Target, a thiol-disulfide isomerase and thioredoxin from Aeropyrum camini: MDGRMTKIVTAKDVKDVLRELDSSKKVVIDFWSPYCKPCEIIDKILLQLIESGECKDMTIIKVNAVETPEAILTFSVLGLPTLILYEDGKEKARFYGAKDVEEIKEMLKC

Starting binder, a nanobody (VHH): EVQLVESGGGLVQAGGSLRLSCVASGIDIDGDLLAWYRQPPGNERDWVATIAPDEIRYADSVKGRFTVSRDNAKNTLYLQMNSLEPEDTATYYCWDISEGIWGQGTLVTVSS

Computed backbone of the complex, before any changes:
């Protein structure tokens, strides 16, 4: 398997998120909504880090807060945007609010 | 200073109706993602409904009985609850997801 692959998946419900946490070694959960302007900035930064190759070997799970409200409760999300890093099924870090590219790289250990 | 205050809860018989209000102060809810959650006695919070500028979603357990709406001019979110069942007994909370602020809750008790 190509060891540099990072994939982006869109969760349809909380079960999709839990399934990925069980099956993937490094997961970033990205809580967003279409009504969240700082979320656009975070999402663009994430995409750029993946496309540049700076962030590798992870799964990014996009969770739309409008479509998956149960996930908000499950992960105790307090507001948007929120990123949560999981490694080996365990939460390692989270932050919410606007962040710049260097803050995101540090959190994700890129 | 910034807060959401729910009201309109109370005791009602099964089959009855109540309208809950959630009044925001210190923030403007126009354009925000808003939701109602509830916490049945002795249980965890459950999602009830979400309202965004372009869409509304409901939990399966309340579809057809509950209606969420907003009045941006009054800075208020509403939940109209019809055909109430004892299982709807809970403290109801409003949440401004865009601002990350929860209300204090209003108790609804549905007796059989």
């Amino acid at each position: 398997m190509d060891g540099r692959m990072t994939k982006i998946v869109t969760a349809k419900d909380v079960k999709d998120v839990l399934r990925e946490l069980d099956s993937s070694k490094k997961v970033v959960i990205d809580f967003w909504s279409p009504y969240c302007k700082p979320c656009e900035i975070i999402d663009k930064i994430l995409l750029q880090l993946i496309e540049s190759g700076e962030c590798k070997d992870m799964t990014i799970i996009k969770v739309n807060a409008v479509e998956t409200p149960e996930a908000i409760l499950t992960f105790s999300v307090l507001g948007l945007p929120t990123l949560i890093l999981y490694e080996d099924g365990k939460e390692k870090a989270r932050f919410y609010g606007a962040k710049d590219v260097e803050e995101i790289k540090e959190m994700l250990k890129c | 200073e910034v807060q959401l205050v729910e009201s309109g809860g109370g005791l009602v018989q099964a089959g009855g109706s109540l309208r809950l209000s959630c009044v925001a102060s210190g923030i403007d809810i126009d354009g925000d993602l808003l939701a109602w959650y509830r916490q049945p006695p002795g249980n965890e919070r459950d999602w009830v409904a979400t309202i965004a500028p372009d869409e509304i979603r409901y939990a399966d357990s309340v579809k057809g009985r509950f209606t969420v709406s907003r009045d941006n001019a009054k800075n208020t979110l509403y939940l109209q609850m019809n055909s109430l069942e004892p299982e709807d007994t809970a403290t109801y909370y409003c949440w401004d997801i865009s601002e990350g602020i929860w209300g204090q809750g209003t108790l609804v008790t549905v007796s059989s």

The target site comprises loop residues S33, Y35, C36, A65–E67 and V77–L80, helical residues P69, E70, I72 and L73, and strand residue Y96. All structures and outcomes are computed, not measured, with each effect derived by comparing predicted interfaces. Numbering runs sequentially along each chain rather than by an antibody scheme, and residues belong to the binder unless marked as the target's. Each candidate is built on and compared with the baseline, the best design up to that point.

## Candidate 1: P53→E

P53 lies in CDR2 and has no assignable contacts, because the starting binder cannot be placed reliably on the target. After P53→E, the predicted affinity is lower. The placement remains uncertain, so contacts offer no explanation, and the starting design stays the baseline.

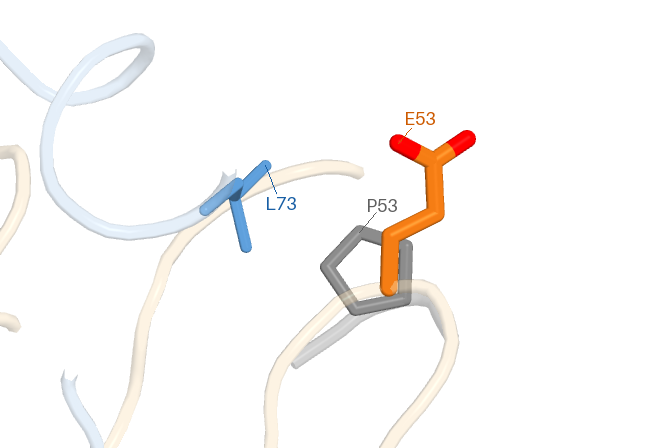
P53→E near target L73, with the old binder laid onto the new pose, the old side chain in gray, the new in orange and the target in blue. Here and below, any dashes link polar atoms that lie close in one sampled model; the text goes by what most predictions agree on, which may be fewer bonds.

## Candidate 2: I97→L

I97, in CDR3, likewise has no dependable contacts. The I97→L variant is predicted to bind far more avidly and becomes the baseline. The binder now has a defined pose, with L97 resting against target I72 and forming a backbone-to-backbone hydrogen bond with target L80. Leucine branches farther from the main chain than isoleucine, which may let the two backbones meet more easily.

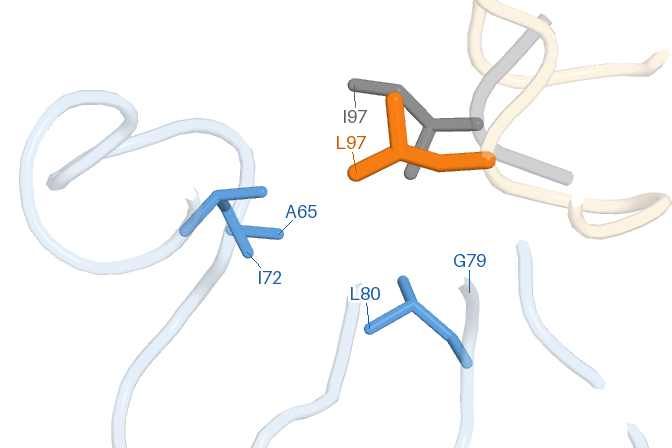
I97→L with target A65, I72, G79 and L80.

## Candidate 3: D54→T

D54, in CDR2, lies against target Y35. The D54→T edit spares predicted affinity and is not kept. Threonine hydrogen-bonds to the same tyrosine, suggesting that a small polar residue serves here with or without a charge.

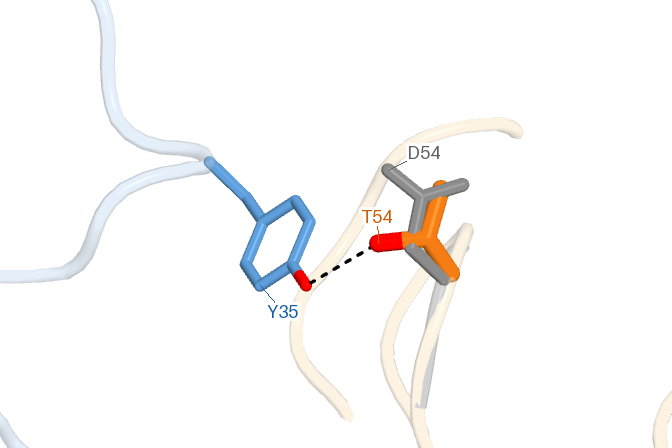
D54→T with target Y35.

## Candidate 4: I101→T

I101, in CDR3, only grazes target L78. After I101→T, the computed affinity is about the same, and the baseline stands. Threonine makes equally marginal contact, so this side chain probably contributes little.

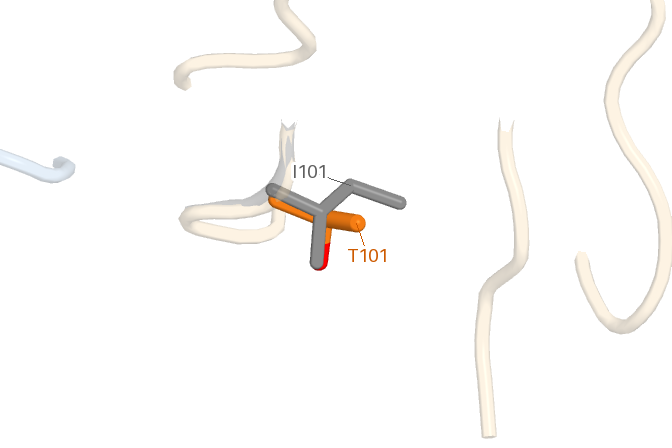
I101→T, with no target residue close enough to draw.

## Candidate 5: E55→Y

E55, in CDR2, hydrogen-bonds to target Y35 and leans on target V66. The E55→Y variant is expected to bind far less avidly and is dropped. The binder no longer settles into a reliable pose. A bulky ring is probably a poor substitute for the carboxylate beside target Y35.

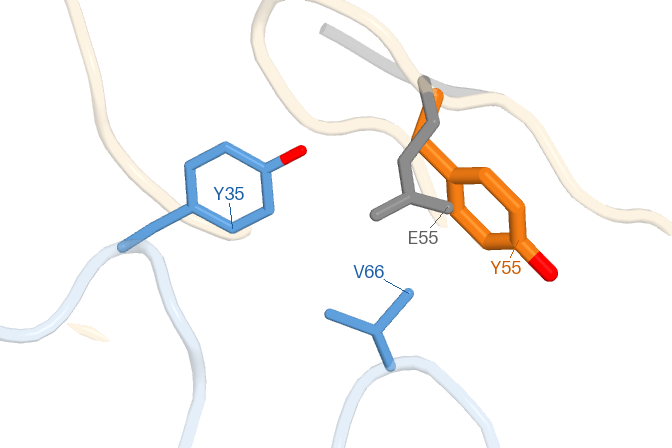
E55→Y with target Y35 and V66.

## Candidate 6: G100→L

G100, in CDR3, brushes target L78, G79 and Y96. The G100→L edit compromises predicted affinity and is set aside. Leucine nestles against target L78 and Y96, but the backbone hydrogen bond from E99 to target Y96 disappears. The added side chain may push the loop out of position, costing more than its packing returns.

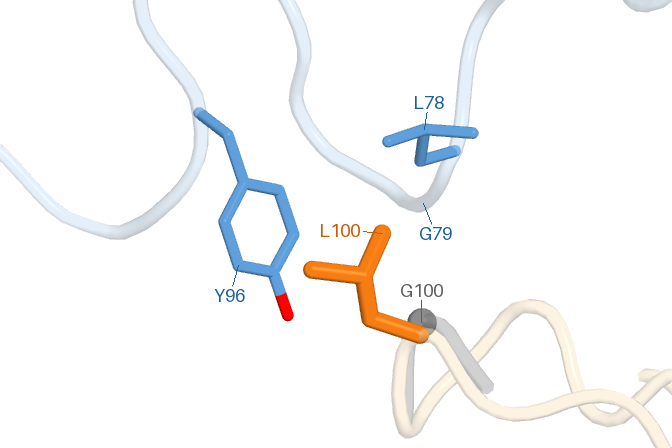
G100→L with target L78, G79 and Y96.

## Candidate 7: S98→N

S98, in CDR3, makes only glancing contact with target Y35 and L80. After S98→N, the predicted affinity is higher, and the edit joins the baseline. Asparagine hydrogen-bonds to the backbone of target Y35, and D54 also gains a hydrogen bond to that residue. The longer amide side chain appears to bridge a gap that serine cannot.

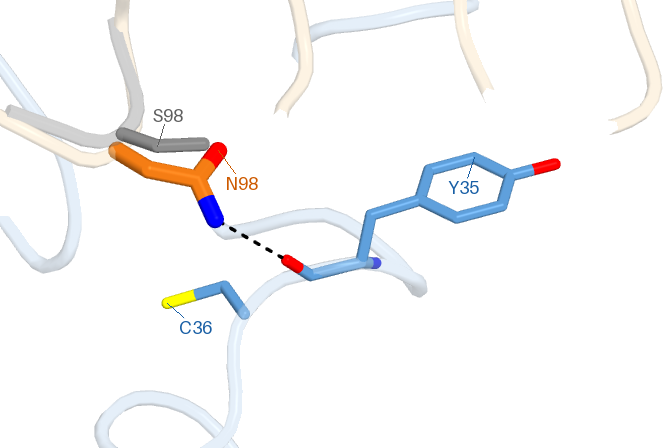
S98→N with target Y35 and C36.

## Candidate 8: P53→E/W95→V

P53 sits against target Y35, while W95, in CDR3, covers target V77 and L78 and hydrogen-bonds to the latter's backbone. The P53→E/W95→V variant is predicted to bind more avidly, and both edits are carried forward.

Both new residues barely reach the target, and E55 loses its packing against target Y35. However, framework residues Y37 and W102 now close onto target I72, and the G100 backbone hydrogen-bonds to target Y96. Removing the large indole may let the surfaces sit closer, but neither edit is tested alone on this baseline, so the credit cannot be divided.

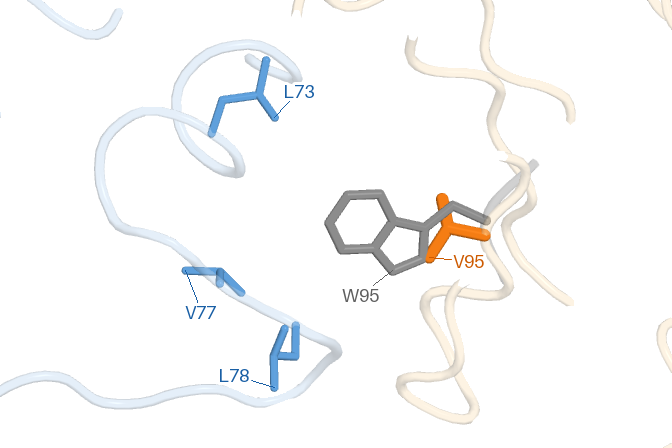
W95→V with target L73, V77 and L78.

## Candidate 9: E55→D

E55 still hydrogen-bonds to target Y35 and touches target V66. The E55→D edit leaves modelled affinity about the same and is not adopted. Aspartate keeps the hydrogen bond and packs against target Y35 instead of V66. The carboxylate seems to matter more than the length of the chain carrying it.

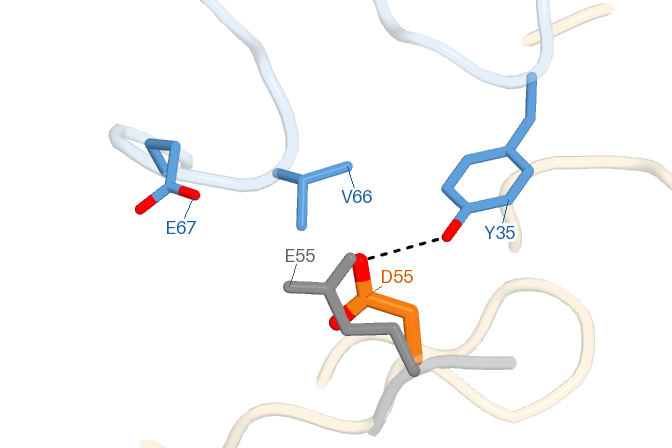
E55→D with target Y35, V66 and E67.

## Candidate 10: L97→H

L97 contacts target I72 and L80 and pairs with the latter's backbone. After L97→H, the predicted affinity is essentially unchanged, so leucine stays. Histidine preserves these interactions, suggesting that its ring can fill the same space. Y37 loses its hydrogen bond to the target P69 backbone, and both Y37 and W102 come away from target I72. The contacts do not explain why those losses cost so little.

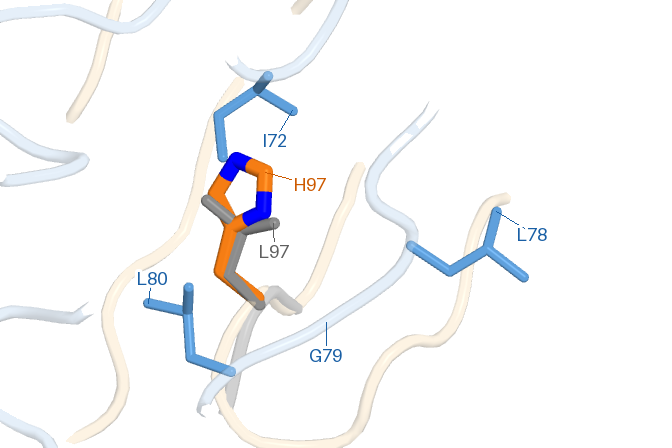
L97→H with target I72, L78, G79 and L80.

## Candidate 11: N98→G/G100→L

N98 hydrogen-bonds to the backbone of target Y35, and the G100 backbone bonds to target Y96. The N98→G/G100→L variant is expected to bind far less avidly and is discarded. G98 makes no lasting contact, and although L100 lies against target L78, G79 and Y96, both hydrogen bonds are gone. Y37 also leaves target I72, and L97 stops packing on target I72 and L80. G100→L was unfavorable alone, and removing the amide at 98 may loosen the loop further.

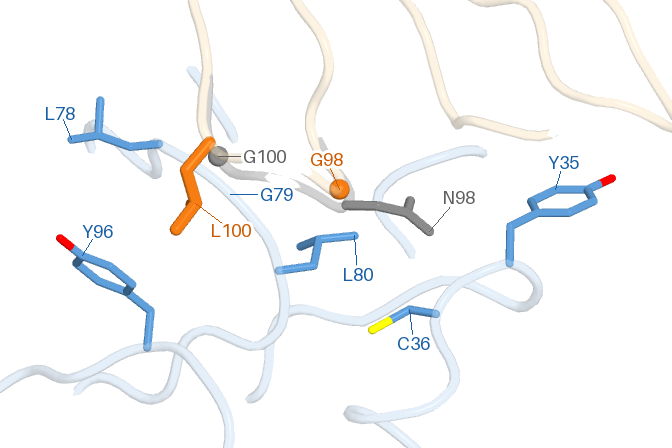
N98→G/G100→L with target Y35, C36, L78, G79, L80 and Y96.

## Candidate 12: G31→I

G31, in CDR1, just skims target Y35. The G31→I edit compromises computed affinity and is not retained. Isoleucine finds no stable partner on the target. The contacts do not account for the decline, though a branched residue may restrict a loop shape that glycine allows.

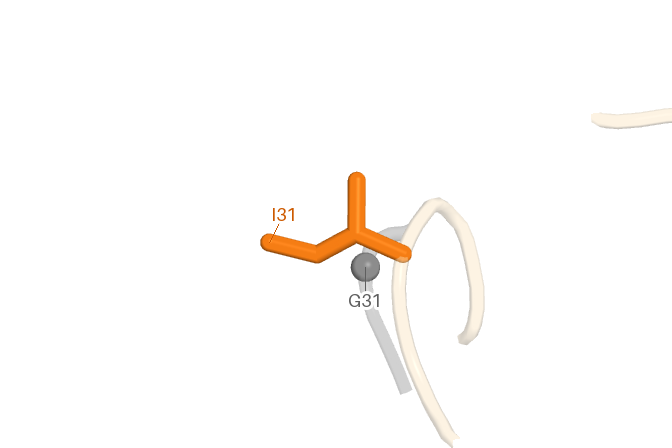
G31→I, with no target residue near enough to be shown.

## Candidate 13: D54→V/E55→Y

D54 and E55 both hydrogen-bond to target Y35, and E55 also meets target V66. After D54→V/E55→Y, the predicted affinity is far lower, and the baseline is unchanged. V54 hardly reaches target Y35, while Y55 packs against it without a hydrogen bond. R57 trades its packing on target V66 for hydrogen bonds to the backbone of target V66 and E67, which apparently cannot compensate. E55→Y was very costly alone on an earlier baseline, so the share due to D54→V is unknown.

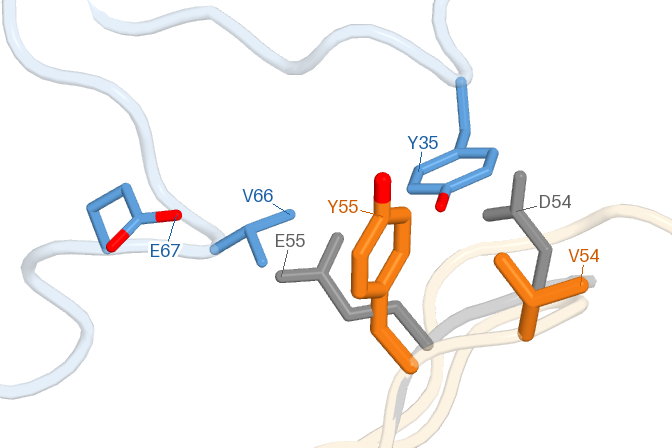
D54→V/E55→Y with target Y35, V66 and E67.

## Candidate 14: E99→I/G100→T

E99 and G100, both in CDR3, hydrogen-bond to target Y96 through their backbones. The E99→I/G100→T variant is predicted to bind far less avidly and is dropped. I99 has no persistent contact, and T100 presses on target L78, G79 and Y96 without the hydrogen bond. L97 and W102 lose their packing on target I72, and W102 also on target L78. Two β-branched residues may distort the turn, although their separate effects are unresolved.

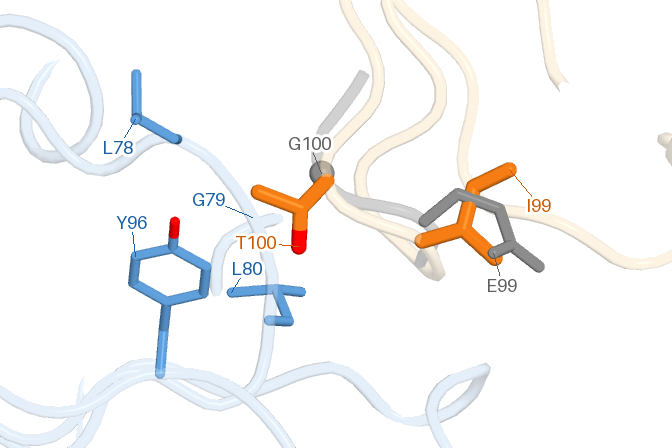
E99→I/G100→T with target L78, G79, L80 and Y96.

## Candidate 15: E99→R

E99 engages target Y96 through its main chain. The E99→R edit spares predicted affinity, and glutamate is kept. Arginine makes the same backbone hydrogen bond, which is probably why reversing the charge matters little.

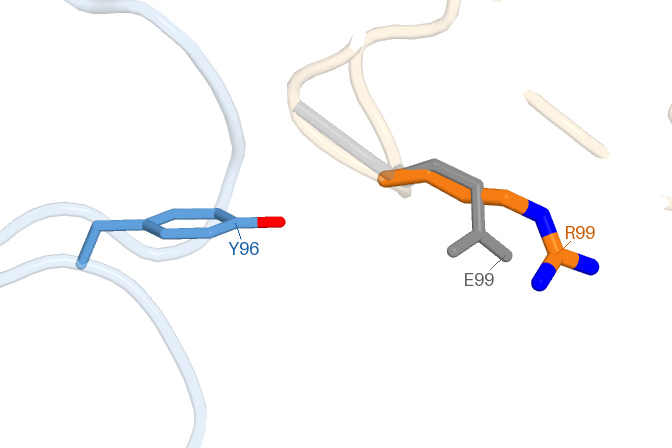
E99→R with target Y96.

## Candidate 16: L33→E/R57→L

L33, in CDR1, rests on target V66, and R57, in CDR2, lies along target V66 and E67. After L33→E/R57→L, the modelled affinity is far lower, and neither edit is kept. No dependable pose remains. The pair puts a charge against a hydrophobic valine and removes a positive charge beside an acidic residue, and either change could be responsible.

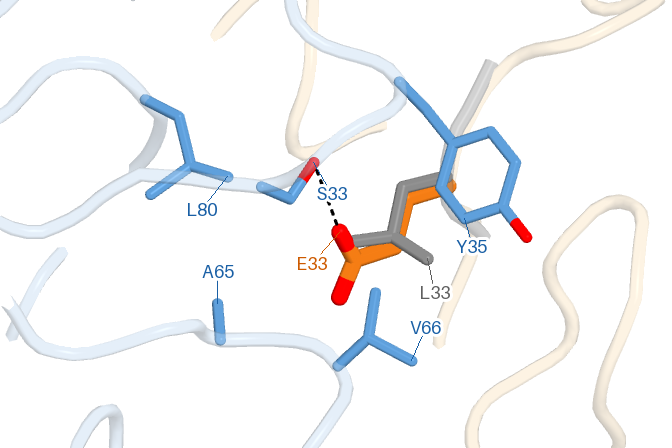
L33→E with target S33, Y35, A65, V66 and L80.

## Candidate 17: V95→M

V95 makes only slight contact with target L78. The V95→M variant is expected to bind far less avidly, so valine stays. Methionine reaches target I72, and L33 gains contact with target A65. However, Y37 and W102 lose target I72, and G100 loses its hydrogen bond to target Y96. These are the contacts that appeared in candidate 8, suggesting that a large residue at 95 holds its neighbors off the target.

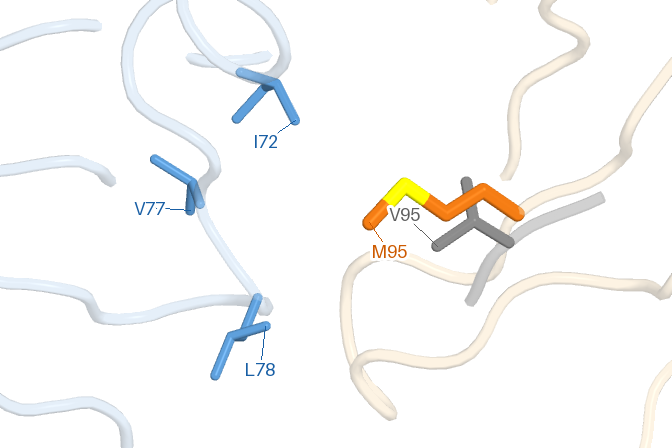
V95→M with target I72, V77 and L78.

## Candidate 18: N98→R/E99→T

N98 bonds to the backbone of target Y35, and the E99 backbone to target Y96. The N98→R/E99→T edits severely compromise predicted affinity and are discarded. The binder can no longer be placed with confidence. Arginine may be too long for the space asparagine fills, or threonine may strain the turn; this pair cannot distinguish the two.

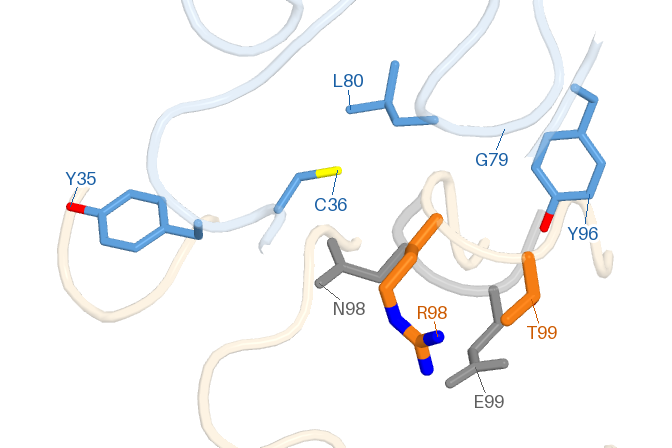
N98→R/E99→T with target Y35, C36, G79, L80 and Y96.

## Candidate 19: L97→E

L97 packs against target I72 and L80 and shares a backbone hydrogen bond with the latter. After L97→E, the predicted affinity is far lower, and leucine is retained. The backbone bond survives, but the side-chain packing is lost, along with Y37's contacts to target P69 and I72. G100 exchanges its bond to target Y96 for one to the target L78 backbone. Unlike leucine or histidine, a carboxylate is probably too costly to bury among these hydrophobic residues.

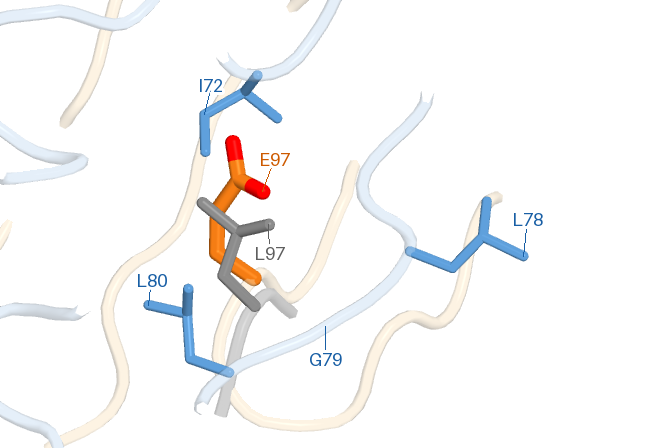
L97→E with target I72, L78, G79 and L80.

## Final design and target preferences

The best design is candidate 8, which carries P53→E/W95→V/I97→L/S98→N. It has a confidently modelled interface and is predicted to bind far more strongly than the starting nanobody.

Final sequence: EVQLVESGGGLVQAGGSLRLSCVASGIDIDGDLLAWYRQPPGNERDWVATIAEDEIRYADSVKGRFTVSRDNAKNTLYLQMNSLEPEDTATYYCVDLNEGIWGQGTLVTVSS

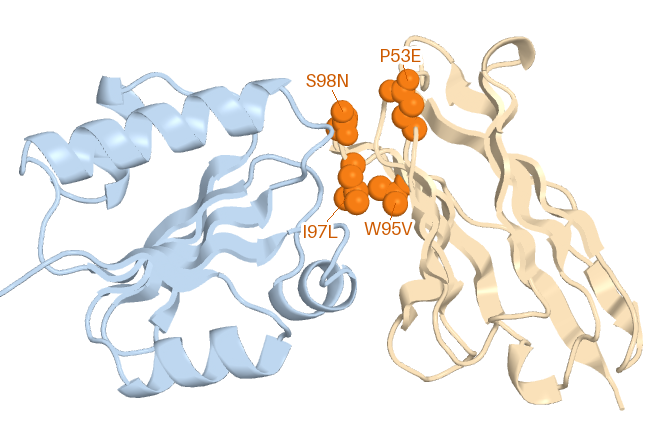
The whole final complex, with the target in pale blue, the binder in pale orange and the side chains that differ from the start as orange spheres.

The predictions favor a binder that covers the target's hydrophobic patch while pairing with its exposed backbone. Position 97 is central, packing on target I72 and L80 and bonding to the latter's main chain. Leucine or histidine suits it, whereas isoleucine and glutamate do poorly. A compact residue such as valine at 95 appears to leave room for framework Y37 and W102 to reach target I72. Those two also bond to the backbone of target P69 and L78, respectively, while R45 rests on target L73 and W47 on target P69.

Around target Y35, the predictions favor hydrogen-bonding side chains: asparagine at 98, aspartate or threonine at 54, and glutamate or aspartate at 55. L33 and R57 cover target V66 and are best kept, although they were only changed together. Target Y96 is held by the backbone of positions 99 and 100, with glycine preferred at 100 and either glutamate or arginine accepted at 99. Position 101 tolerates threonine.

The changes to avoid, by these predictions, are a long side chain at 95, an acid at 97, tyrosine at 55, added bulk at 100 and isoleucine in place of G31. On this target, extra packing by one residue tends not to pay when it displaces the hydrogen bonds and contacts of its neighbors.